# Minibinder variants against a RelE/ParE family toxin

The target is a type II toxin-antitoxin system RelE/ParE family toxin from Pseudomonadota.

Target sequence: MALQARVAARAANQVRKASEWWSVNRPSAANAIATDFGEAVSLLVEQPGIGAKYEGSRTVGVRRLFLSRVGYFIYYKAEDGFLHVLAFWHASRDHQPPL

Starting binder sequence: MKKLRKKERKKLRKLFKKIAEKSGYTDSETKSYVKGLLGEETGTEKPKEKLIGFFEDGLEDPPDDTSEEVLELKRKIVKLVKSMQ

Predicted starting complex, target first:
């Protein structure tokens, strides 16, 4: 039973900015951000339990999934038939996204 | 008795743990991540076919700064999951 994806505006903006940076700075894999994000969401709507339980947020039930090719985490929550994508955040950043 | 399948599942658990440790997950996150990948939180003991695609991302045309250790872990995971079907 697949969830319906809902991408928060902040997360969508983070994906767009990451994709723009990759297209300029990683031209041999220019589409990697969009490709890996889209495939990860497609997997998560069917298997939302594969990401790690994330306990660093005030919001209960948040999980994060690492995308190893691009080095980003997808922060998300499954609730009431929806997959809420909350943030798209590079793993090397020295602070975690405000959730 | 299907000892080979149990042995392959045990190998897969170790590989998932290793790749999670290179992903910056905490120890607690690594446990939940590995259980989730093995289907243990949903009552499914084997990874679904879609996980092959997830780990195959970037193997054929990896970015120049990709860790060779991560690539090798992905290859081992993909090979092992395919062999369990």
């Amino acid at each position: 039973m697949a969830l319906q994806a809902r991408v928060a505006a902040r997360a969508a903006n983070q994906v767009r900015k990451a994709s723009e940076w990759w297209s300029v700075n990683r031209p041999s894999a220019a589409n990697a951000i969009a490709t890996d994000f889209g495939e990860a969401v497609s997997l998560l709507v069917e298997q939302p339990g594969i990401g790690a339980k994330y306990e660093g947020s005030r919001t209960v039930g948040v999980r994060r999934l690492f995308l190893s090719r691009v080095g980003y985490f997808i922060y998300y929550k499954a609730e009431d038939g929806f997959l809420h994508v909350l943030a798209f955040w590079h793993a090397s950043r020295d602070h975690q996204p405000p959730l | 008795m299907k000892k080979l399948r149990k042995k392959e599942r045990k190998k897969l658990r170790k590989l998932f743990k290793k790749i999670a440790e290179k992903s910056g997950y905490t120890d607690s996150e690594t446990k939940s991540y590995v259980k989730g990948l093995l289907g243990e939180e949903t009552g499914t003991e084997k990874p679904k076919e879609k996980l092959i695609g997830f780990f195959e991302d970037g193997l054929e045309d990896p970015p120049d700064d990709t860790s060779e250790e991560v690539l090798e872990l992905k290859r081992k995971i993909v090979k092992l999951v395919k062999s369990m079907q």

All structures and binding outcomes here come from computational predictions of the interface, and none has been checked by experiment.

## 1. Y25W

The starting binder is the first reference. Its loop residue Tyr25, here changed to tryptophan, rests against target Ala52, Arg64, Phe66 and Phe73 and hydrogen bonds to the backbone of Arg64 and Phe66. Predicted binding is much weaker. The mutant has no reliable placement on the target, perhaps because the larger indole neither fits the site nor reproduces tyrosine's hydrogen bonds.

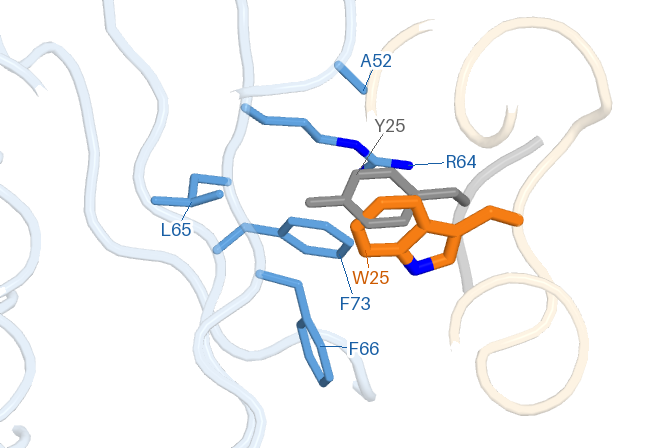
Y25W laid onto the reference pose near target Ala52, Arg64, Phe66 and Phe73, with the old side chain gray, the new one orange and target residues blue. In every panel, a dashed line is a polar contact in that particular model; the discussion ignores those that don't recur across predictions.

## 2. E45P

Proline replaces binder Glu45, a loop residue with no lasting target contact. The modelled interaction gets stronger, and this mutant becomes the reference. Pro45 makes no consistent contact either, so contacts do not explain the gain. Proline restricts the backbone and may favor a loop shape suited to binding.

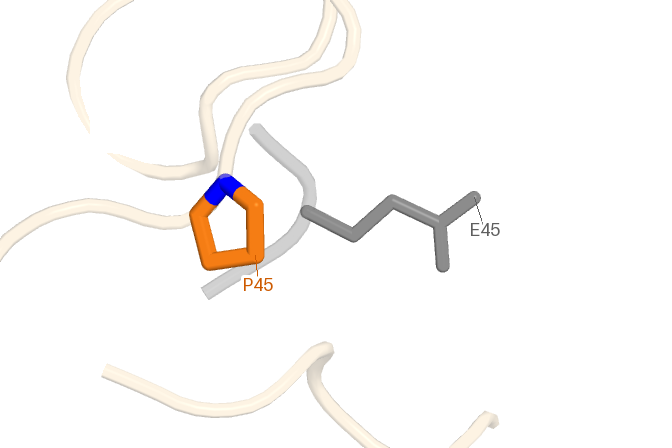
E45P with the old binder laid onto the new pose and no target residue near enough to draw.

## 3. E29A

Glu29, in binder helix 2, sits against target Ala52 and forms a salt bridge with target Arg64. Trimming it to alanine is expected to reduce affinity sharply. No dependable pose emerges. A methyl group has neither the charge nor the reach of glutamate, and either loss could matter.

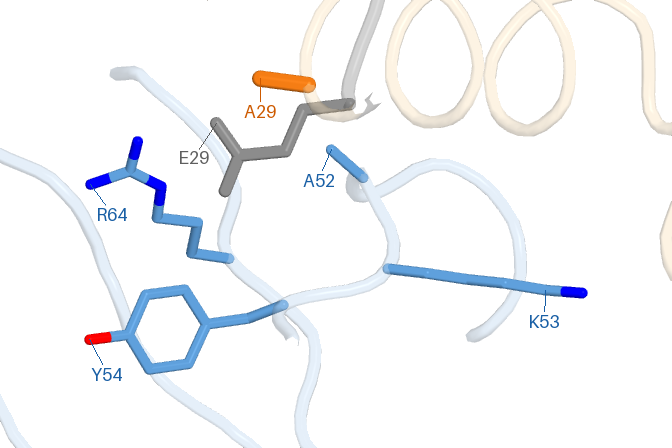
E29A laid onto the reference pose beside target Ala52, Lys53, Tyr54 and Arg64.

## 4. S23N

This edit puts asparagine in place of Ser23, which lies in binder helix 1 against target Phe66. It is predicted to be very harmful, leaving the binder's position uncertain. The amide may be awkward beside the aromatic ring, but there are no trustworthy contacts to confirm that.

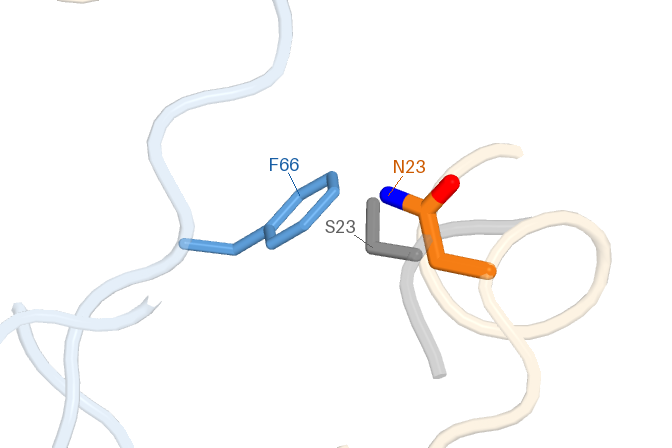
S23N laid onto the reference pose next to target Phe66.

## 5. K74M

Lys74, in binder helix 4, hydrogen bonds to target Ser68. With methionine there, the modelled interaction gets much weaker, and no convincing complex forms. Methionine keeps a long, flexible chain but lacks the amino group, which suggests that the polar tip is what counts.

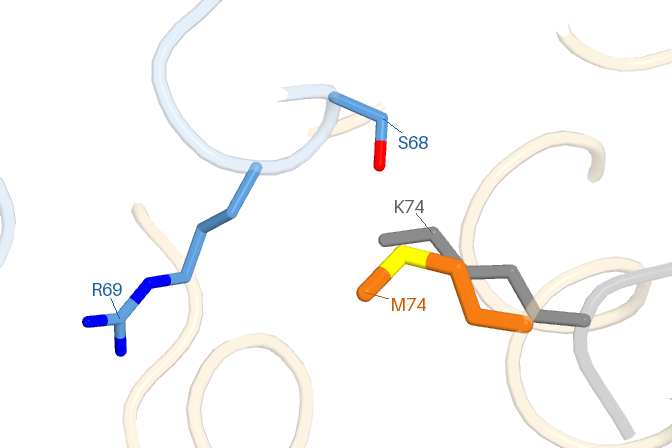
K74M with target Ser68 and Arg69.

## 6. K46P

Binder Lys46 follows Pro45 in the loop and leans on target Gln47 and Ile50. Making it a second proline is expected to enhance affinity, so the reference now carries E45P and K46P. Pro46 only grazes those two target residues, and binder Lys50 loses its contact with target Glu46. Since the gain comes with less contact, a stiffer, better prepared loop is a plausible cause.

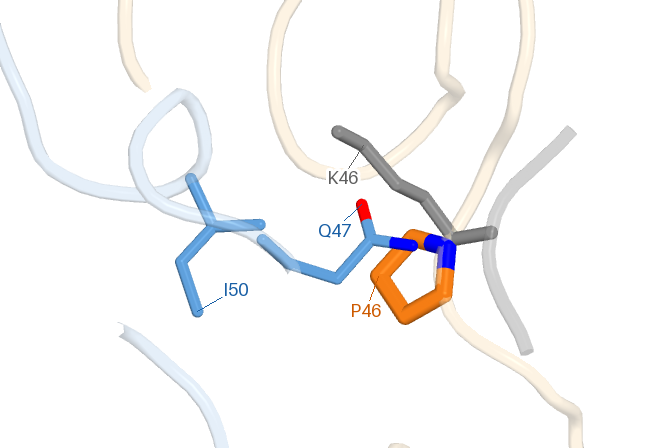
K46P with target Gln47 and Ile50.

## 7. P46Y

The binder's new Pro46, in light contact with target Gln47 and Ile50, becomes tyrosine. Predicted binding is far weaker, and proline stays. Tyr46 merely brushes Gln47, while binder Asp57 stops resting on target Asp36. The edit probably gives up the backbone restraint without finding a surface for the ring to cover.

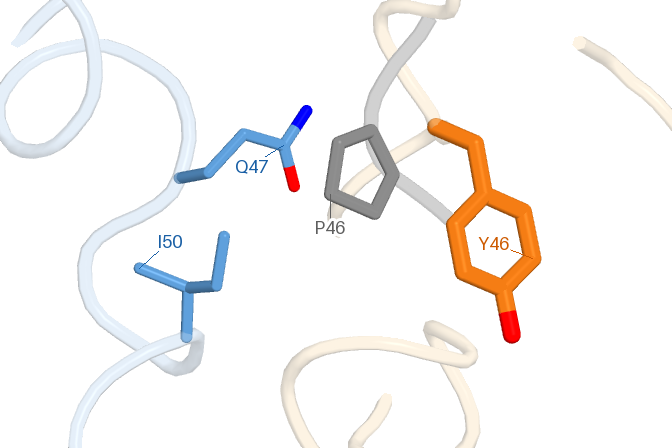
P46Y beside target Gln47 and Ile50.

## 8. F54M

Methionine replaces Phe54 of binder helix 3, whose ring lies on target Leu43, Leu65 and Leu67. The modelled interaction gets weaker. Met54 keeps Leu43 and reaches target Ile50 but leaves the other two leucines, and the contact between binder Asp57 and target Asp36 is lost. A broad, rigid ring seems to cover this hydrophobic patch better than a thin chain.

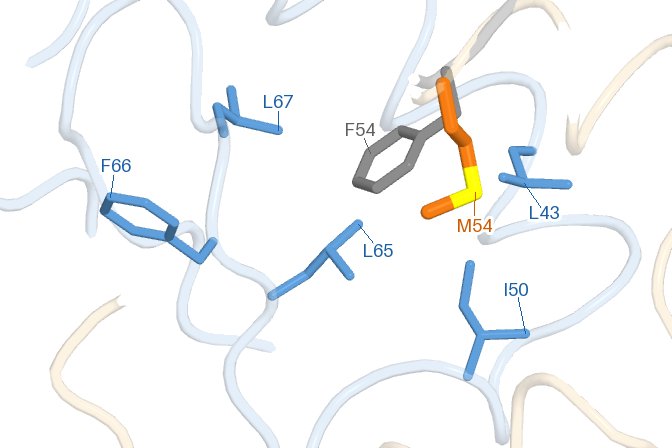
F54M among target Leu43, Ile50, Leu65 and Leu67.

## 9. K74M

Binder Lys74, still hydrogen bonded to target Ser68, is changed to methionine again, now with both prolines present. The edit is predicted to be harmful, though less severely than before. Met74 hardly reaches Ser68. Elsewhere, binder Glu60 gains a backbone hydrogen bond to target Arg69, and binder Asp57 loses its packing against target Asp36. Both backgrounds point to a useful polar contact at position 74.

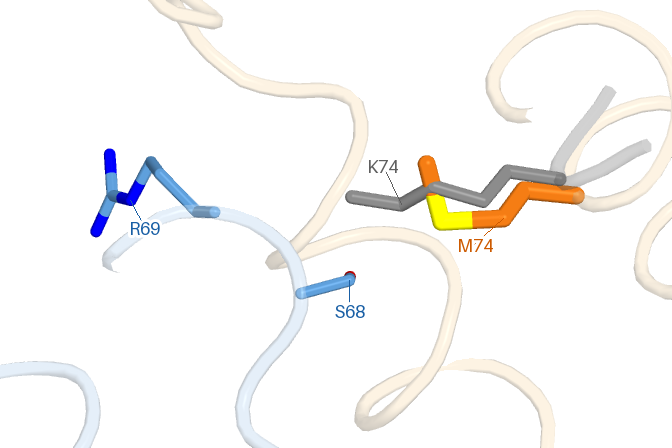
K74M in the two-proline binder, with target Ser68 and Arg69.

## 10. K31E

This edit reverses the charge of Lys31, a residue in binder helix 2 with no persistent target contact. Predicted binding is about the same, and the reference is kept. Glu31 also finds no partner, which likely explains the tolerance. Binder Phe54 loses contact with target Leu67 at no evident cost.

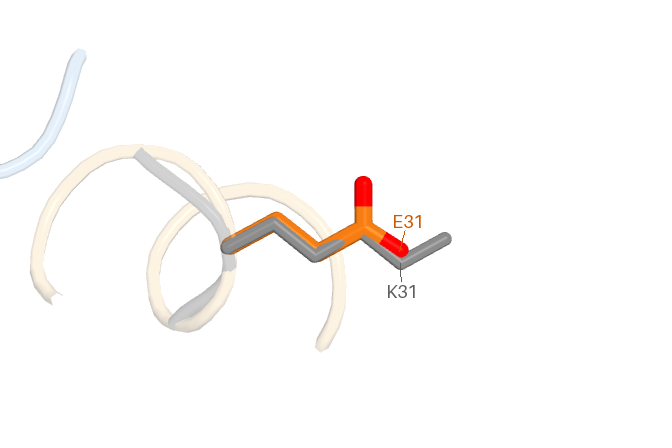
K31E, with no target residue close enough to show.

## 11. D61I

Binder loop residue Asp61 only skims target Ser28. Swapping it for isoleucine is predicted to be harmless but brings no gain, so the edit is not kept. Ile61 touches Ser28 just as lightly, suggesting that neither charge nor hydrophobicity matters much at this edge.

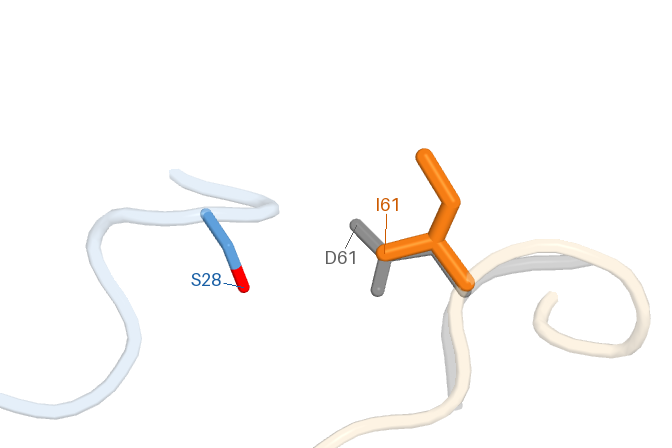
D61I near target Ser28.

## 12. Y25I

Isoleucine takes the place of binder Tyr25, which contacts target Ala52, Arg64, Phe66 and Phe73 and bonds to the target backbone. The edit is expected to reduce affinity greatly, and the binder cannot be placed with confidence. A short, branched side chain offers neither ring nor hydroxyl, so hydrophobicity alone appears insufficient.

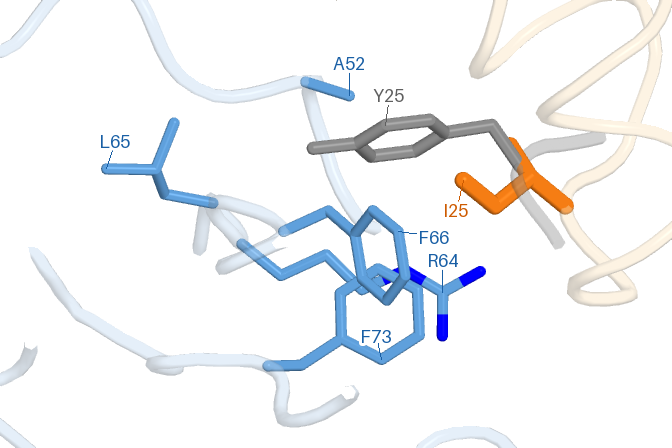
Y25I laid out with target Ala52, Arg64, Leu65, Phe66 and Phe73.

## 13. E41N

In the reference, binder loop residue Glu41 forms salt bridges with target Lys53 and Arg63. With asparagine instead, the modelled interaction is essentially unchanged, and glutamate is retained. Asn41 makes only glancing contact with target Gly49 and Arg63. The salt bridges may be worth little overall, as is common when water competes for the charged groups.

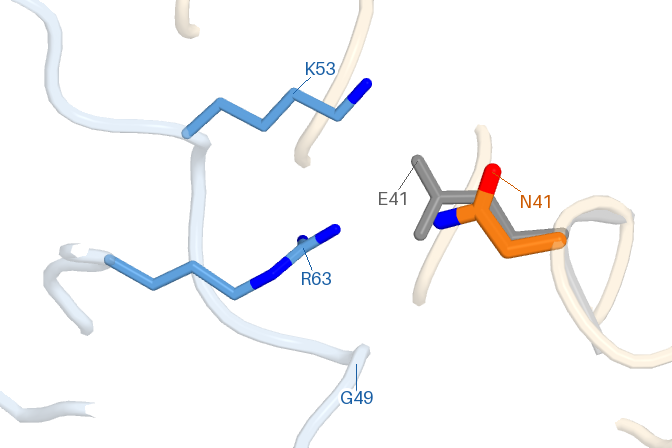
E41N with target Gly49, Lys53 and Arg63.

## 14. Y25Q

Binder Tyr25, with its ring packing and its hydrogen bonds to the backbone of target Arg64 and Phe66, now becomes glutamine. The modelled interaction gets far weaker. Gln25 retains only the contact with target Phe73. An amide can form hydrogen bonds, but on this shorter, flexible chain it apparently cannot take up the hydroxyl's position.

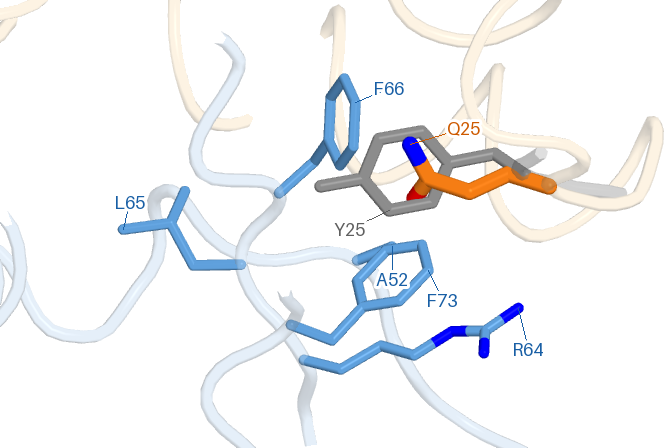
Y25Q with target Ala52, Arg64, Phe66 and Phe73.

## 15. E41W

Tryptophan replaces binder Glu41, the partner of target Lys53 and Arg63. Predicted affinity holds roughly level, and the reference stands. Trp41 has no stable target contact. Together with E41N, this suggests that the ion pairs are dispensable and that extra bulk gains nothing here.

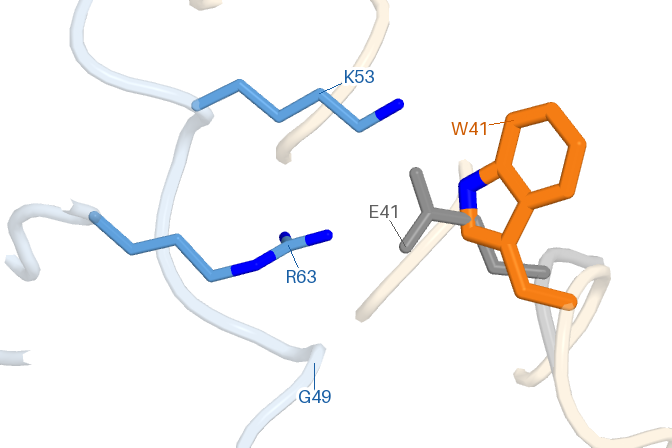
E41W near target Gly49, Lys53 and Arg63.

## 16. D57S

Binder loop residue Asp57 lies against target Asp36, with its negative charge close to both Asp36 and Glu39 of the target. Changing it to serine is predicted to be helpful, and D57S joins the two prolines in the reference. Ser57 hydrogen bonds to target Asp36 and Arg69. The likely benefit is twofold: charge repulsion disappears, and the hydroxyl can both donate to a carboxylate and accept from an arginine.

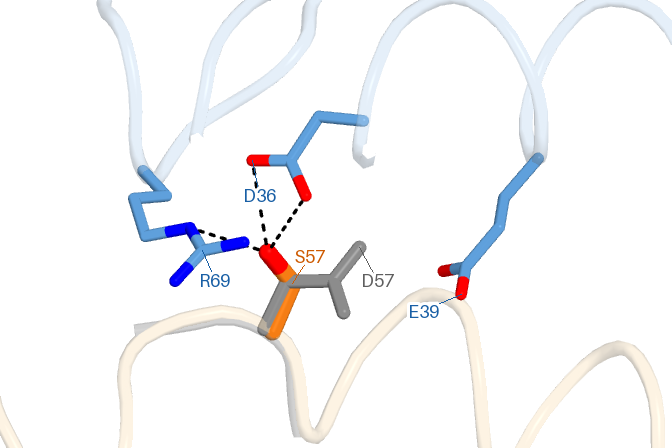
D57S with target Asp36, Glu39 and Arg69.

## 17. Y25F

Phenylalanine removes just the hydroxyl from binder Tyr25, the residue bonded to the backbone of target Arg64 and Phe66. Predicted binding is much weaker. Phe25 still lies against target Ala52, Arg64 and Phe73, but the hydrogen bonds and the Phe66 contact are gone. Binder Gly24 also loses its backbone hydrogen bond to Arg64, while binder Tyr33 picks up target Gly51. This is the clearest sign that the hydroxyl anchors the loop.

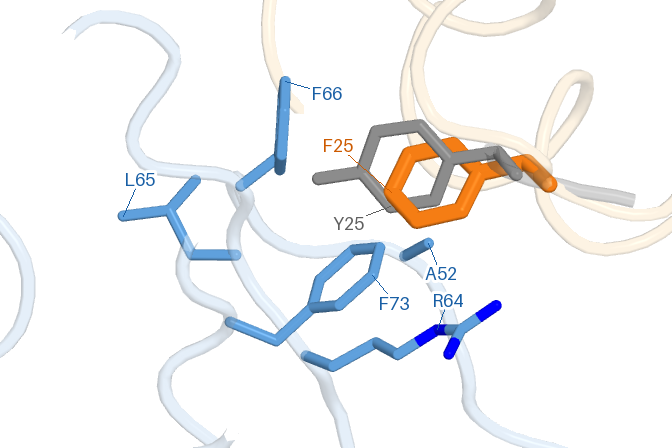
Y25F among target Ala52, Arg64, Phe66 and Phe73.

## 18. E29M

Binder Glu29, which touches target Ala52 and pairs with target Arg64, becomes methionine. Expected affinity is about the same, so the reference keeps glutamate.

The pose shifts, and Met29 settles on target Phe66 and Phe73. Binder Ser32 gains contact with target Ala52, and binder Tyr33 meets target Ile50 through packing and a hydrogen bond between backbones. In exchange, binder Ser23 leaves Phe66, binder Gly24 loses its bond to Arg64, and binder Tyr25 leaves Ala52. The charge is therefore not essential in this background. A long hydrophobic chain may compensate with new packing that alanine could not supply in the earlier one.

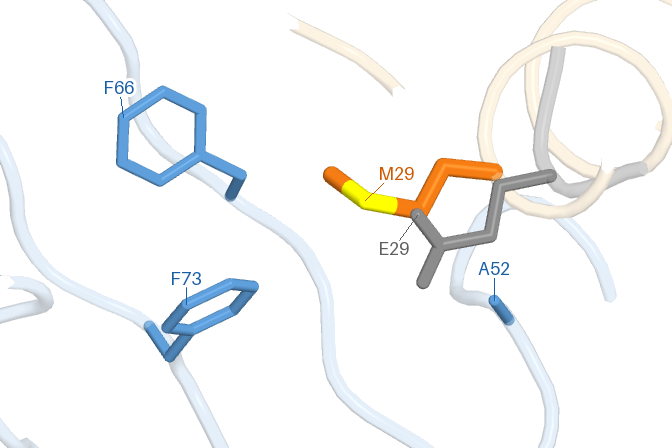
E29M with the old binder laid onto the new pose, near target Ala52, Phe66 and Phe73.

## 19. S23D

Aspartate replaces binder Ser23 against target Phe66. The edit is predicted to be harmless, with no advantage, and is not carried forward. Asp23 keeps the Phe66 contact, although binder Gly24 and Tyr25 lose their hydrogen bonds to target Arg64, and Tyr25 no longer rests on it. The contacts do not explain why these losses are tolerated. Aspartate is about as large as asparagine, so size alone cannot account for the S23N result, which also comes from an earlier reference.

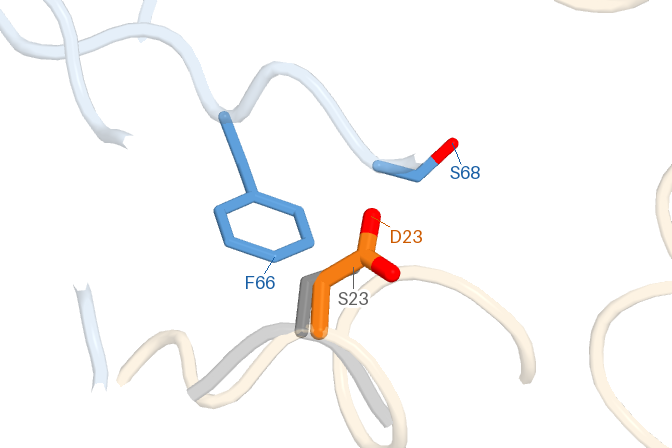
S23D with target Phe66 and Ser68.

## The best design and what the target wants

The best design is mutant 16, which carries E45P, K46P and D57S. Its modelled interface is confident, and its predicted binding is much stronger than that of the starting binder.

Final sequence: MKKLRKKERKKLRKLFKKIAEKSGYTDSETKSYVKGLLGEETGTPPPKEKLIGFFESGLEDPPDDTSEEVLELKRKIVKLVKSMQ

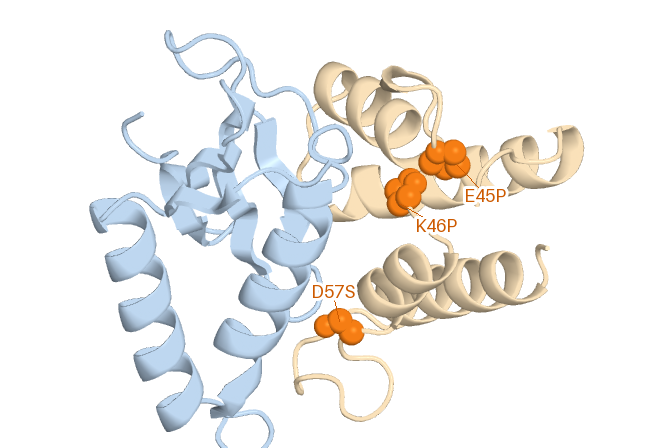
The whole final complex, with the target pale blue, the binder pale orange and the side chains changed by E45P, K46P and D57S as orange spheres.

Above all, the predictions favor tyrosine at binder position 25, with its ring against target Ala52, Arg64, Phe66 and Phe73 and its hydroxyl bonded to the target backbone. Tryptophan, isoleucine, glutamine and even phenylalanine fall far short. They also favor phenylalanine at binder position 54 over the target's leucine patch, and lysine at 74 to reach target Ser68. Methionine is a poorer choice at both.

Binder position 29 appears to need a long side chain, either glutamate for target Arg64 or methionine for the nearby phenylalanines. At binder position 57, the models prefer a small, neutral hydroxyl to an acid facing target Asp36 and Glu39. Prolines are favored at binder positions 45 and 46, probably for loop shape rather than contact.

Binder position 23 accepts serine or aspartate, and positions 31, 41 and 61 tolerate the edits tried. For predicted affinity, the things to avoid are losing the Tyr25 hydroxyl, trimming residue 29 to alanine, placing asparagine at 23 or tyrosine at 46, and setting a negative charge against the target's acidic patch.